# Designing a minibinder for a hemerythrin-like domain-containing protein

The target is a hemerythrin-like domain-containing protein.

Target sequence: MTTAKQKDACDLLDADHKAVKKMFGEFEELTEARGNTREKKRALAEKICRELTVHTRIEEEIFYPGIRNAIRDELMMSEAEVEHESAKQLIAQIQAMEPGDAHYDAKVMVLGEYVDHHVKEERNEMFPKARATKVDLVKMRDALQARKEELMAEYEEKAAA

Starting binder sequence: DFLRFIFDILILFLLRRIRRGKFDPREGEALALAREFKDGSDSGRSESEQFEIIADLLRFLRRIDSGNRRFFKALFALVRAQQRENRKAQ

This is the structural model for those sequences.
């Protein structure tokens, strides 16, 4: 095939993963920095948690249901969903804490490493299987993008209130 | 609770290894630790002993699952931090 490749759902999701991974790297730098970093840590952790919440929602609402029957690997899908639940629990714990709390940095770092693991499982196992199906992943990308924009706007509206 | 949350995460990693045929012959050691944790949870084993079982399971997984070494290191640090906080509350 000599035509240029179009971005698909997996490309969109992988871009989200890379953006979040960068933010976790920035958080790690804050834990090593000198001086008062409390407000920077709070702002960055809130952004990370928001991005992850939106990301998991579009996967659960659109991506996972859209590929589940075509992939025919129920155990893989179930494992991904369990990992989402664990990540949600960590996010909730972090959101209930303050940056000065004894375990705050450690919990954010654990979340980051867990997300990195989950992302690798998707990139190396799930995405190739999804791309091997007949599911229209290019069309799905558009749905994911639209929903992501919707959810982000909702969070921005709540934060301004 | 905290230890059960950590345990459920670690079991997922162990079961995934078995499913993919990556099981090291020493995986029986990890299964024995997992059984010990579950039995202790049912029998009222001390919190300190349960923390040590989880720590041992993490050390084992860190050794055999090198692709996730950073995760297990971070999780081990969190487990030890929680254990220290719990002892201060007593």
């Amino acid at each position: 095939m000599t035509t240029a490749k179009q971005k698909d759902a997996c490309d969109l999701l992988d871009a989200d993963h890379k953006a979040v991974k960068k933010m976790f790297g920035e958080f790690e730098e804050l834990t090593e920095a000198r001086g008062n970093t409390r407000e920077k840590k709070r702002a960055l952790a809130e952004k990370i948690c928001r991005e992850l919440t939106v990301h998991t929602r579009i996967e659960e609402e659109i991506f996972y249901p859209g590929i589940r029957n075509a992939i025919r690997d129920e155990l893989m899908m179930s494992e991904a969903e369990v990992e989402h639940e664990s990540a949600k629990q960590l996010i909730a714990q972090i959101q209930a804490m303050e940056p000065g709390d004894a375990h705050y940095d450690a919990k954010v770092m654990v979340l980051g490493e867990y997300v990195d693991h989950h992302v690798k499982e998707e990139r190396n196992e799930m995405f190739p299987k999804a791309r091997a199906t007949k599911v229209d992943l290019v069309k799905m990308r558009d749905a994911l993008q639209a929903r992501k924009e919707e959810l982000m706007a909702e969070y921005e509206e709540k934060a301004a209130a | 609770d905290f230890l059960r949350f950590i345990f459920d995460i670690l079991i997922l990693f162990l079961l995934r290894r078995i499913r993919r045929g990556k099981f090291d012959p020493r995986e029986g050691e990890a299964l024995a630790l997992a059984r010990e944790f579950k039995d202790g949870s049912d029998s009222g084993r001390s919190e300190s002993e349960q923390f040590e079982i989880i720590a041992d399971l993490l050390r084992f997984l860190r050794r055999i699952d090198s692709g996730n070494r950073r995760f297990f290191k971070a999780l081990f640090a969190l487990v030890r931090a929680q254990q220290r906080e719990n002892r201060k509350a007593q």

Every structure and outcome here is computed, with designs judged on their predicted interfaces and nothing measured.

## The arginines of helix 1 and the middle of helix 4

What does R16L do in the binder's helix 1? The design ranks far worse than the starting sequence, which is the current lead. R16 forms salt bridges with target E79 and E83, hydrogen bonds to H117 and rests against E121. With leucine, no reliable binding arrangement emerges, probably because a neutral hydrocarbon cannot pair with this acidic patch.

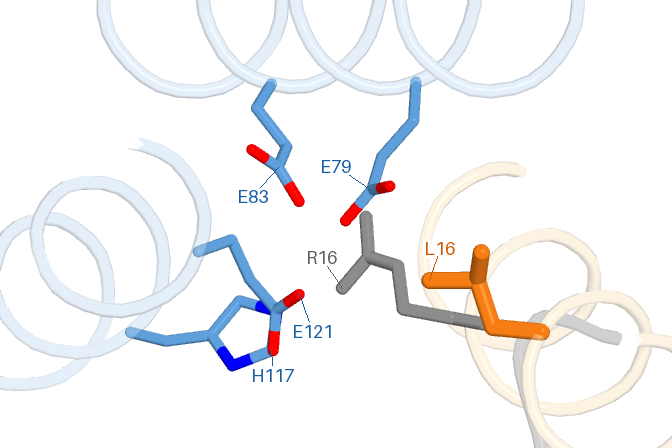
R16L beside target E79, E83, H117 and E121, with the old side chain gray, the new one orange and target residues blue. These views use one predicted model apiece and draw its polar contacts as dashes; only those that persist from model to model count as bonds in the text.

How does R16Y fare at the same position? Predicted affinity is much lower, and again the binder's placement is uncertain. Tyrosine can donate a hydrogen bond, but like leucine it has no positive charge for target E79 and E83. Both results suggest that the site needs arginine's charge and reach.

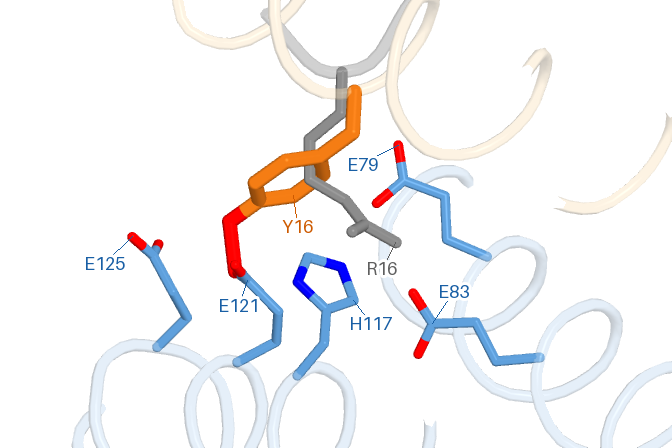
R16Y with target E79, E83, H117, E121 and E125.

What follows from L75A in the binder's helix 4? This design scores far below the current lead. Binder L75 lies against target V110, which alanine only grazes. Binder I9 gains contact with target Y114, but that apparently cannot make up for the lost hydrophobic packing.

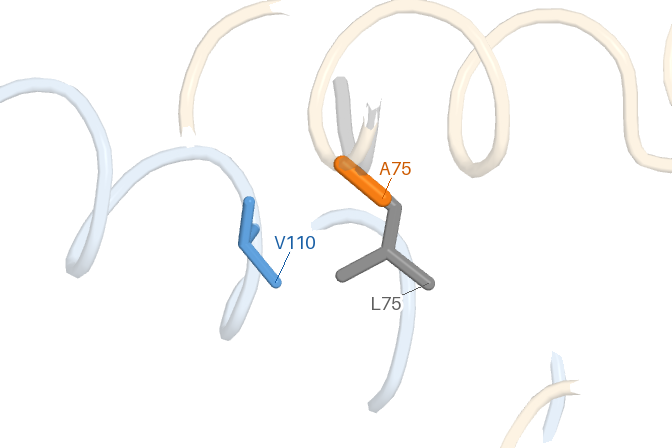
L75A opposite target V110.

What is the effect of R20E in helix 1? It ranks far worse. Binder R20 makes a salt bridge with target E121 and leans on E125, whereas the glutamate design has no dependable predicted pose. Repulsion is the likely cause, since the replacement brings a negative charge up to acidic residues.

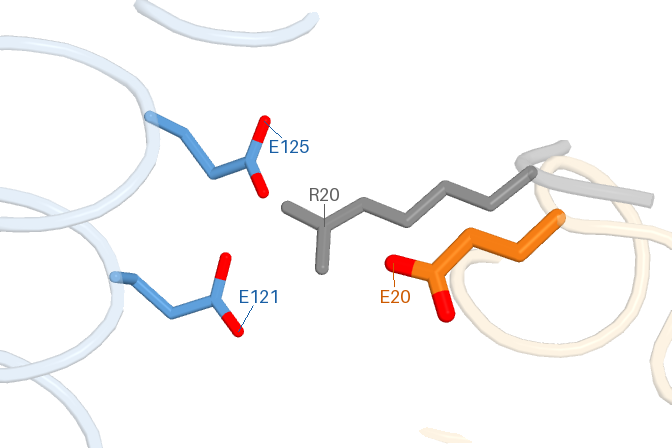
R20E, laid onto the earlier design's pose, with target E121 and E125.

## Around the target's H103 and H117

Where does Q82S, in helix 4, leave the design? It scores below the current lead. Glutamine and serine alike only brush target H103, while farther away binder I9 loses contact with target S86. The local contacts do not explain the drop, though serine's weaker tendency to form a helix may contribute.

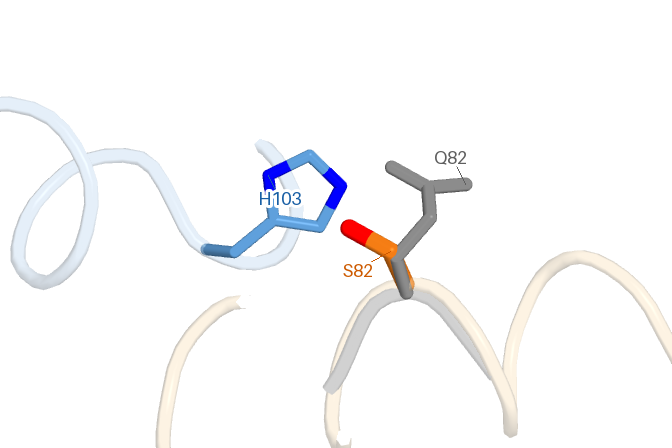
Q82S near target H103.

What happens with F13G in helix 1? Predicted affinity is far lower. The ring of binder F13 sits against target Y114 and H117, and with glycine the complex cannot be modelled with confidence. Removing the side chain presumably strips away packing against those rings, and glycine may also loosen the helix.

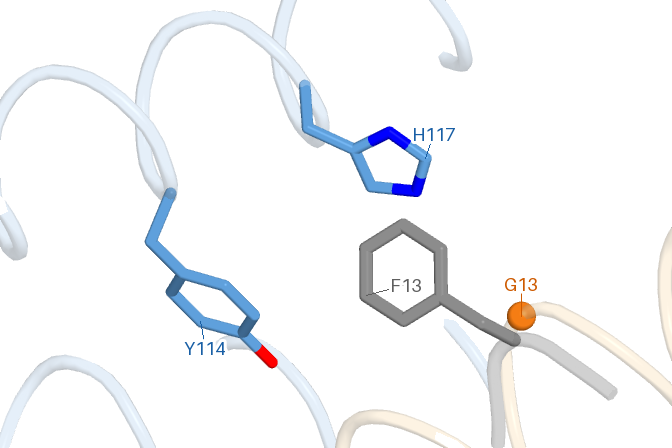
F13G facing target Y114 and H117.

And what of A81L in helix 4? The design ranks far better and becomes the current lead, so L81 is carried forward. Alanine scarcely reaches target H103, but leucine settles against it. Binder L12 also picks up contact with target V82. The larger nonpolar side chain seems to fill space that alanine leaves open beside the histidine.

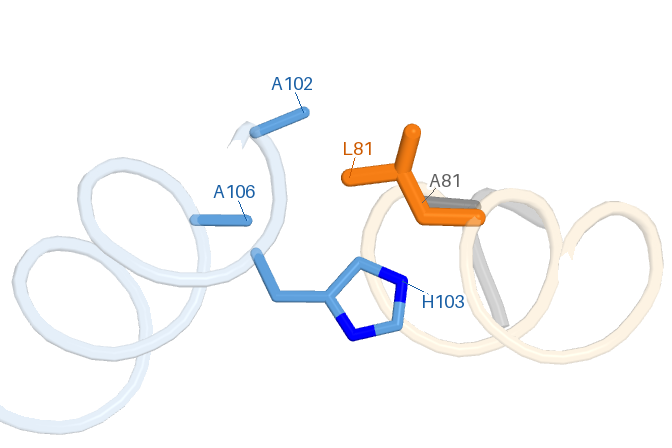
A81L with target A102, H103 and A106.

## Along helix 1 and the start of helix 4

How does the binder respond to F5D, near the start of helix 1? It scores far below the current lead. F5 covers target S86, Q89 and L90, and the aspartate design finds no convincing pose. A short, charged side chain is probably a poor substitute for a broad ring, especially next to the target's leucine.

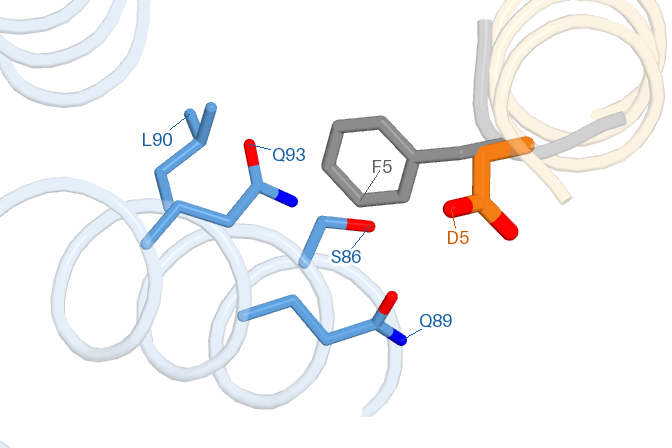
F5D, laid onto the earlier design's pose, with target S86, Q89, L90 and Q93.

What comes of L12N in the same helix? Predicted affinity is about the same, and the current lead keeps its leucine. L12 lies across target E79, V82 and E83, while asparagine makes no lasting contact with the target. Binder R16 gains packing against target E79, which may compensate. A residue can evidently touch the target without being essential to the ranking.

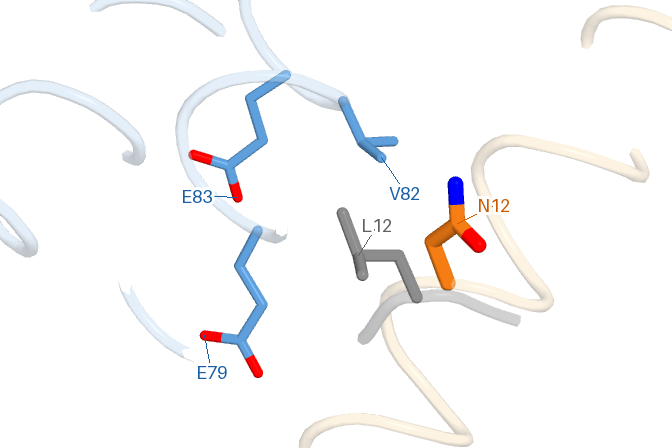
L12N alongside target E79, V82 and E83.

How does R19Y, farther along helix 1, compare? It ranks about level with the current lead and is not carried forward. R19 rests on the target's L75 and forms a salt bridge with E79; tyrosine keeps only the L75 contact. Binder R16 and R20 also lose their packing against target E121 and E125, respectively. The salt bridge from position 19 thus appears dispensable, at least when an aromatic ring takes arginine's place.

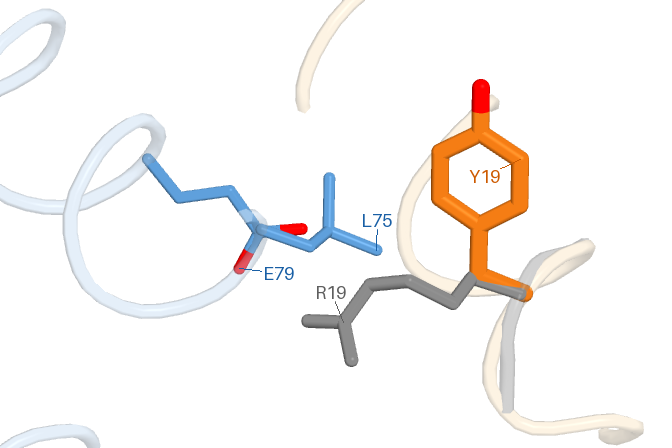
R19Y next to target L75 and E79.

What does R70Y bring to the start of helix 4? Predicted affinity is much lower. Binder R70 both lies against target E113 and forms a salt bridge with it, but tyrosine makes only a glancing contact. Binder L81 also comes away from target H103. The charge pair may help seat the whole helix, which would explain why the effect extends so far along it.

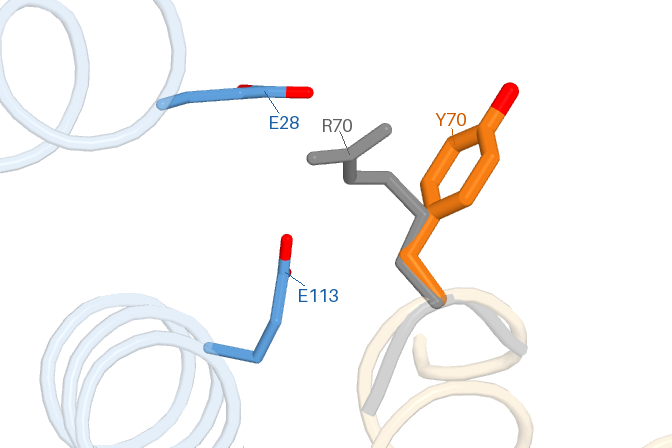
R70Y with target E28 and E113.

How does F5M fare in helix 1? The design ranks far worse than the current lead. Methionine retains phenylalanine's contacts with target Q89 and L90 but lets go of S86. Taken with F5D, this suggests that hydrophobicity alone is insufficient and that the site favors the width and rigidity of a ring.

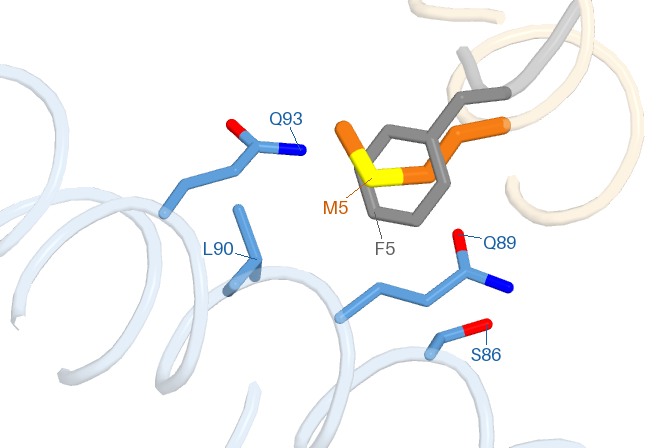
F5M opposite target S86, Q89, L90 and Q93.

## Facing the target's H103, L75 and Y114

What is the result of L81H in helix 4? It scores far below the current lead. Histidine lies against target H103 just as leucine does. Elsewhere, binder R16 and N68 gain packing against target E79 and H117, respectively, while binder R20 loses touch with target E125. These shifts do not clearly account for so large a fall. Comparing alanine, leucine and histidine suggests that position 81 needs both bulk and nonpolar character.

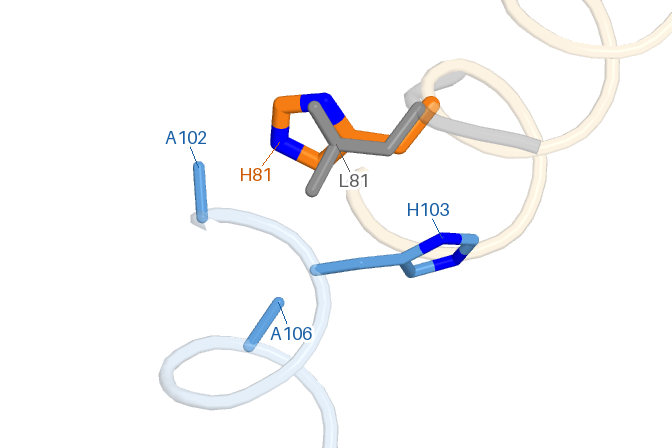
L81H with target A102, H103 and A106.

Where does F13T, in helix 1, place the design? It ranks far worse. Of phenylalanine's contacts with target Y114 and H117, threonine keeps just a faint touch on H117. A new salt bridge between binder R16 and target E121 does not offset this. Like glycine, threonine is probably too small to stand in for the ring.

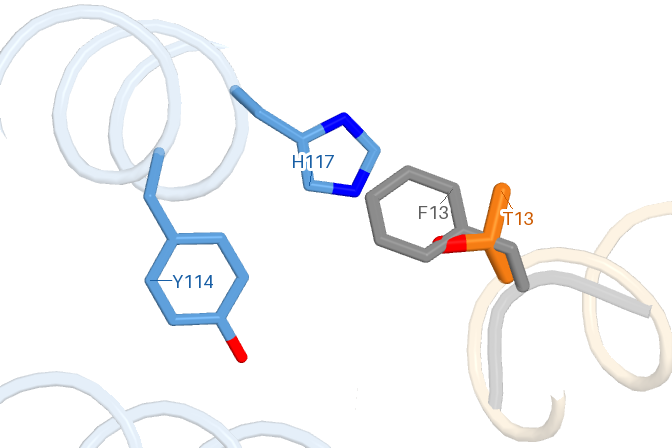
F13T beside target Y114 and H117.

What does R19K do in that helix? Predicted affinity is far lower. Lysine stays against the target's L75 but loses arginine's salt bridge with E79, and binder L12 parts from target V82. Tyrosine loses the same salt bridge at no clear cost, so that loss alone cannot explain the result. Arginine and tyrosine both end in a broad, flat group that lysine lacks, which may matter here, but the contacts leave the question open.

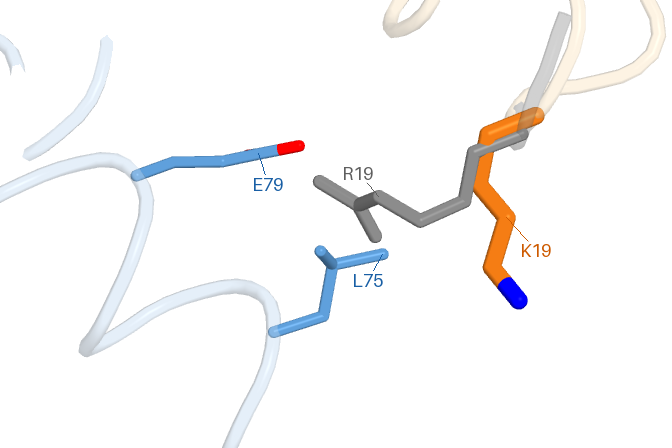
R19K near target L75 and E79.

What happens with F13N, also in helix 1? The design scores far below the current lead. Asparagine gives up target Y114 and hardly meets H117. Binder R16 gains a salt bridge with target E121, and binder F71 gains contact with target H117, without rescuing the design. Glycine, threonine and asparagine all point to a need for a large hydrophobic side chain at position 13.

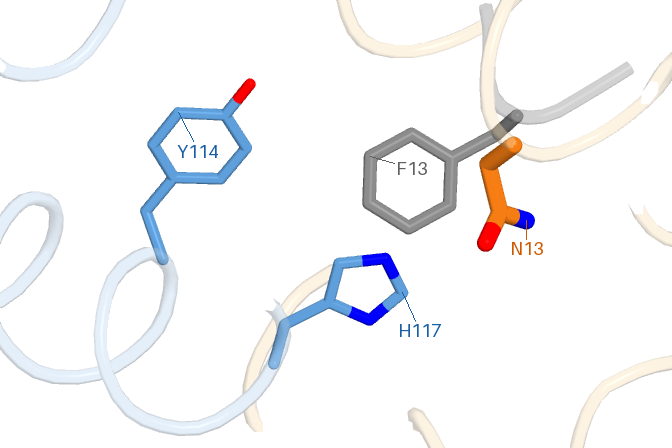
F13N facing target Y114 and H117.

How does F71L compare, in helix 4? It ranks better and becomes the current lead, with L71 carried forward. Leucine lies against target E113 and Y114, as phenylalanine does, while binder R16 shifts its packing from target E121 to E79. The smaller side chain may let the helices settle more comfortably, though the contacts offer no clear reason for the gain.

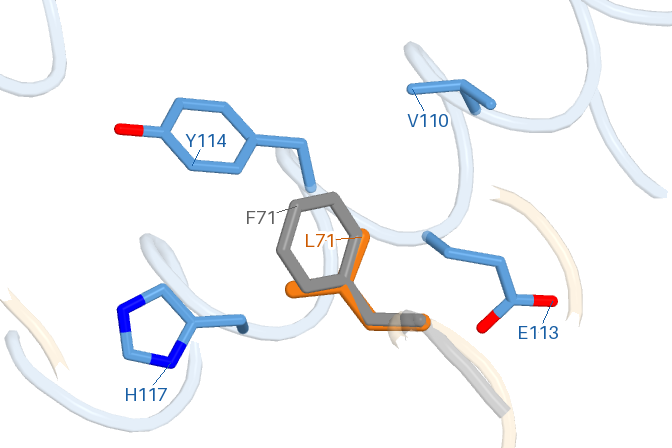
F71L with target V110, E113, Y114 and H117.

## The whole interface

The best design overall is A81L+F71L. It ranks far better than the starting binder, and its interface is predicted with confidence.

Final binder sequence: DFLRFIFDILILFLLRRIRRGKFDPREGEALALAREFKDGSDSGRSESEQFEIIADLLRFLRRIDSGNRRLFKALFALVRLQQRENRKAQ

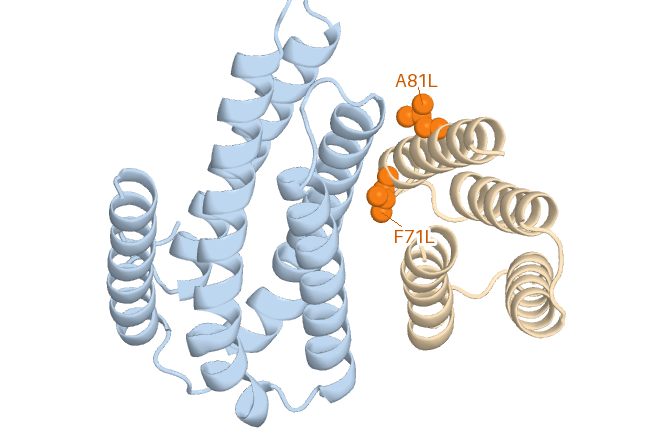
The final complex, with the target pale blue, the binder pale orange and the side chains that differ from the start shown as orange spheres.

Along helix 1, the predictions favor aromatic bulk and well-placed positive charge. Binder position 5 does best with phenylalanine over target S86, Q89 and L90. Position 13 also favors phenylalanine, which in the final model lies against target H117 while binder I9 meets target S86 and Y114. Arginine suits position 16, opposite target E79, E83 and H117, and position 20, opposite E121 and E125. There is more freedom at position 12, which tolerates asparagine, and at position 19, which tolerates tyrosine.

Along helix 4, the predictions favor arginine at position 70, which in the final model forms salt bridges with target E28 and E113, followed by a stripe of leucines. Binder L71 meets target E113 and Y114, binder L75 meets target V110, and binder L81 meets target H103. Binder N68, A74, L78 and E85 also contact the target, but their preferences are untested.

The predictions argue against small or polar replacements for the binder's F5, F13, L75 and L81, and against the neutral residues tried at positions 16 and 70 or an acidic one at 20. They also disfavor serine at 82 and the seemingly mild swaps of methionine at 5 and lysine at 19, where keeping hydrophobicity or charge is not enough to keep the predicted affinity.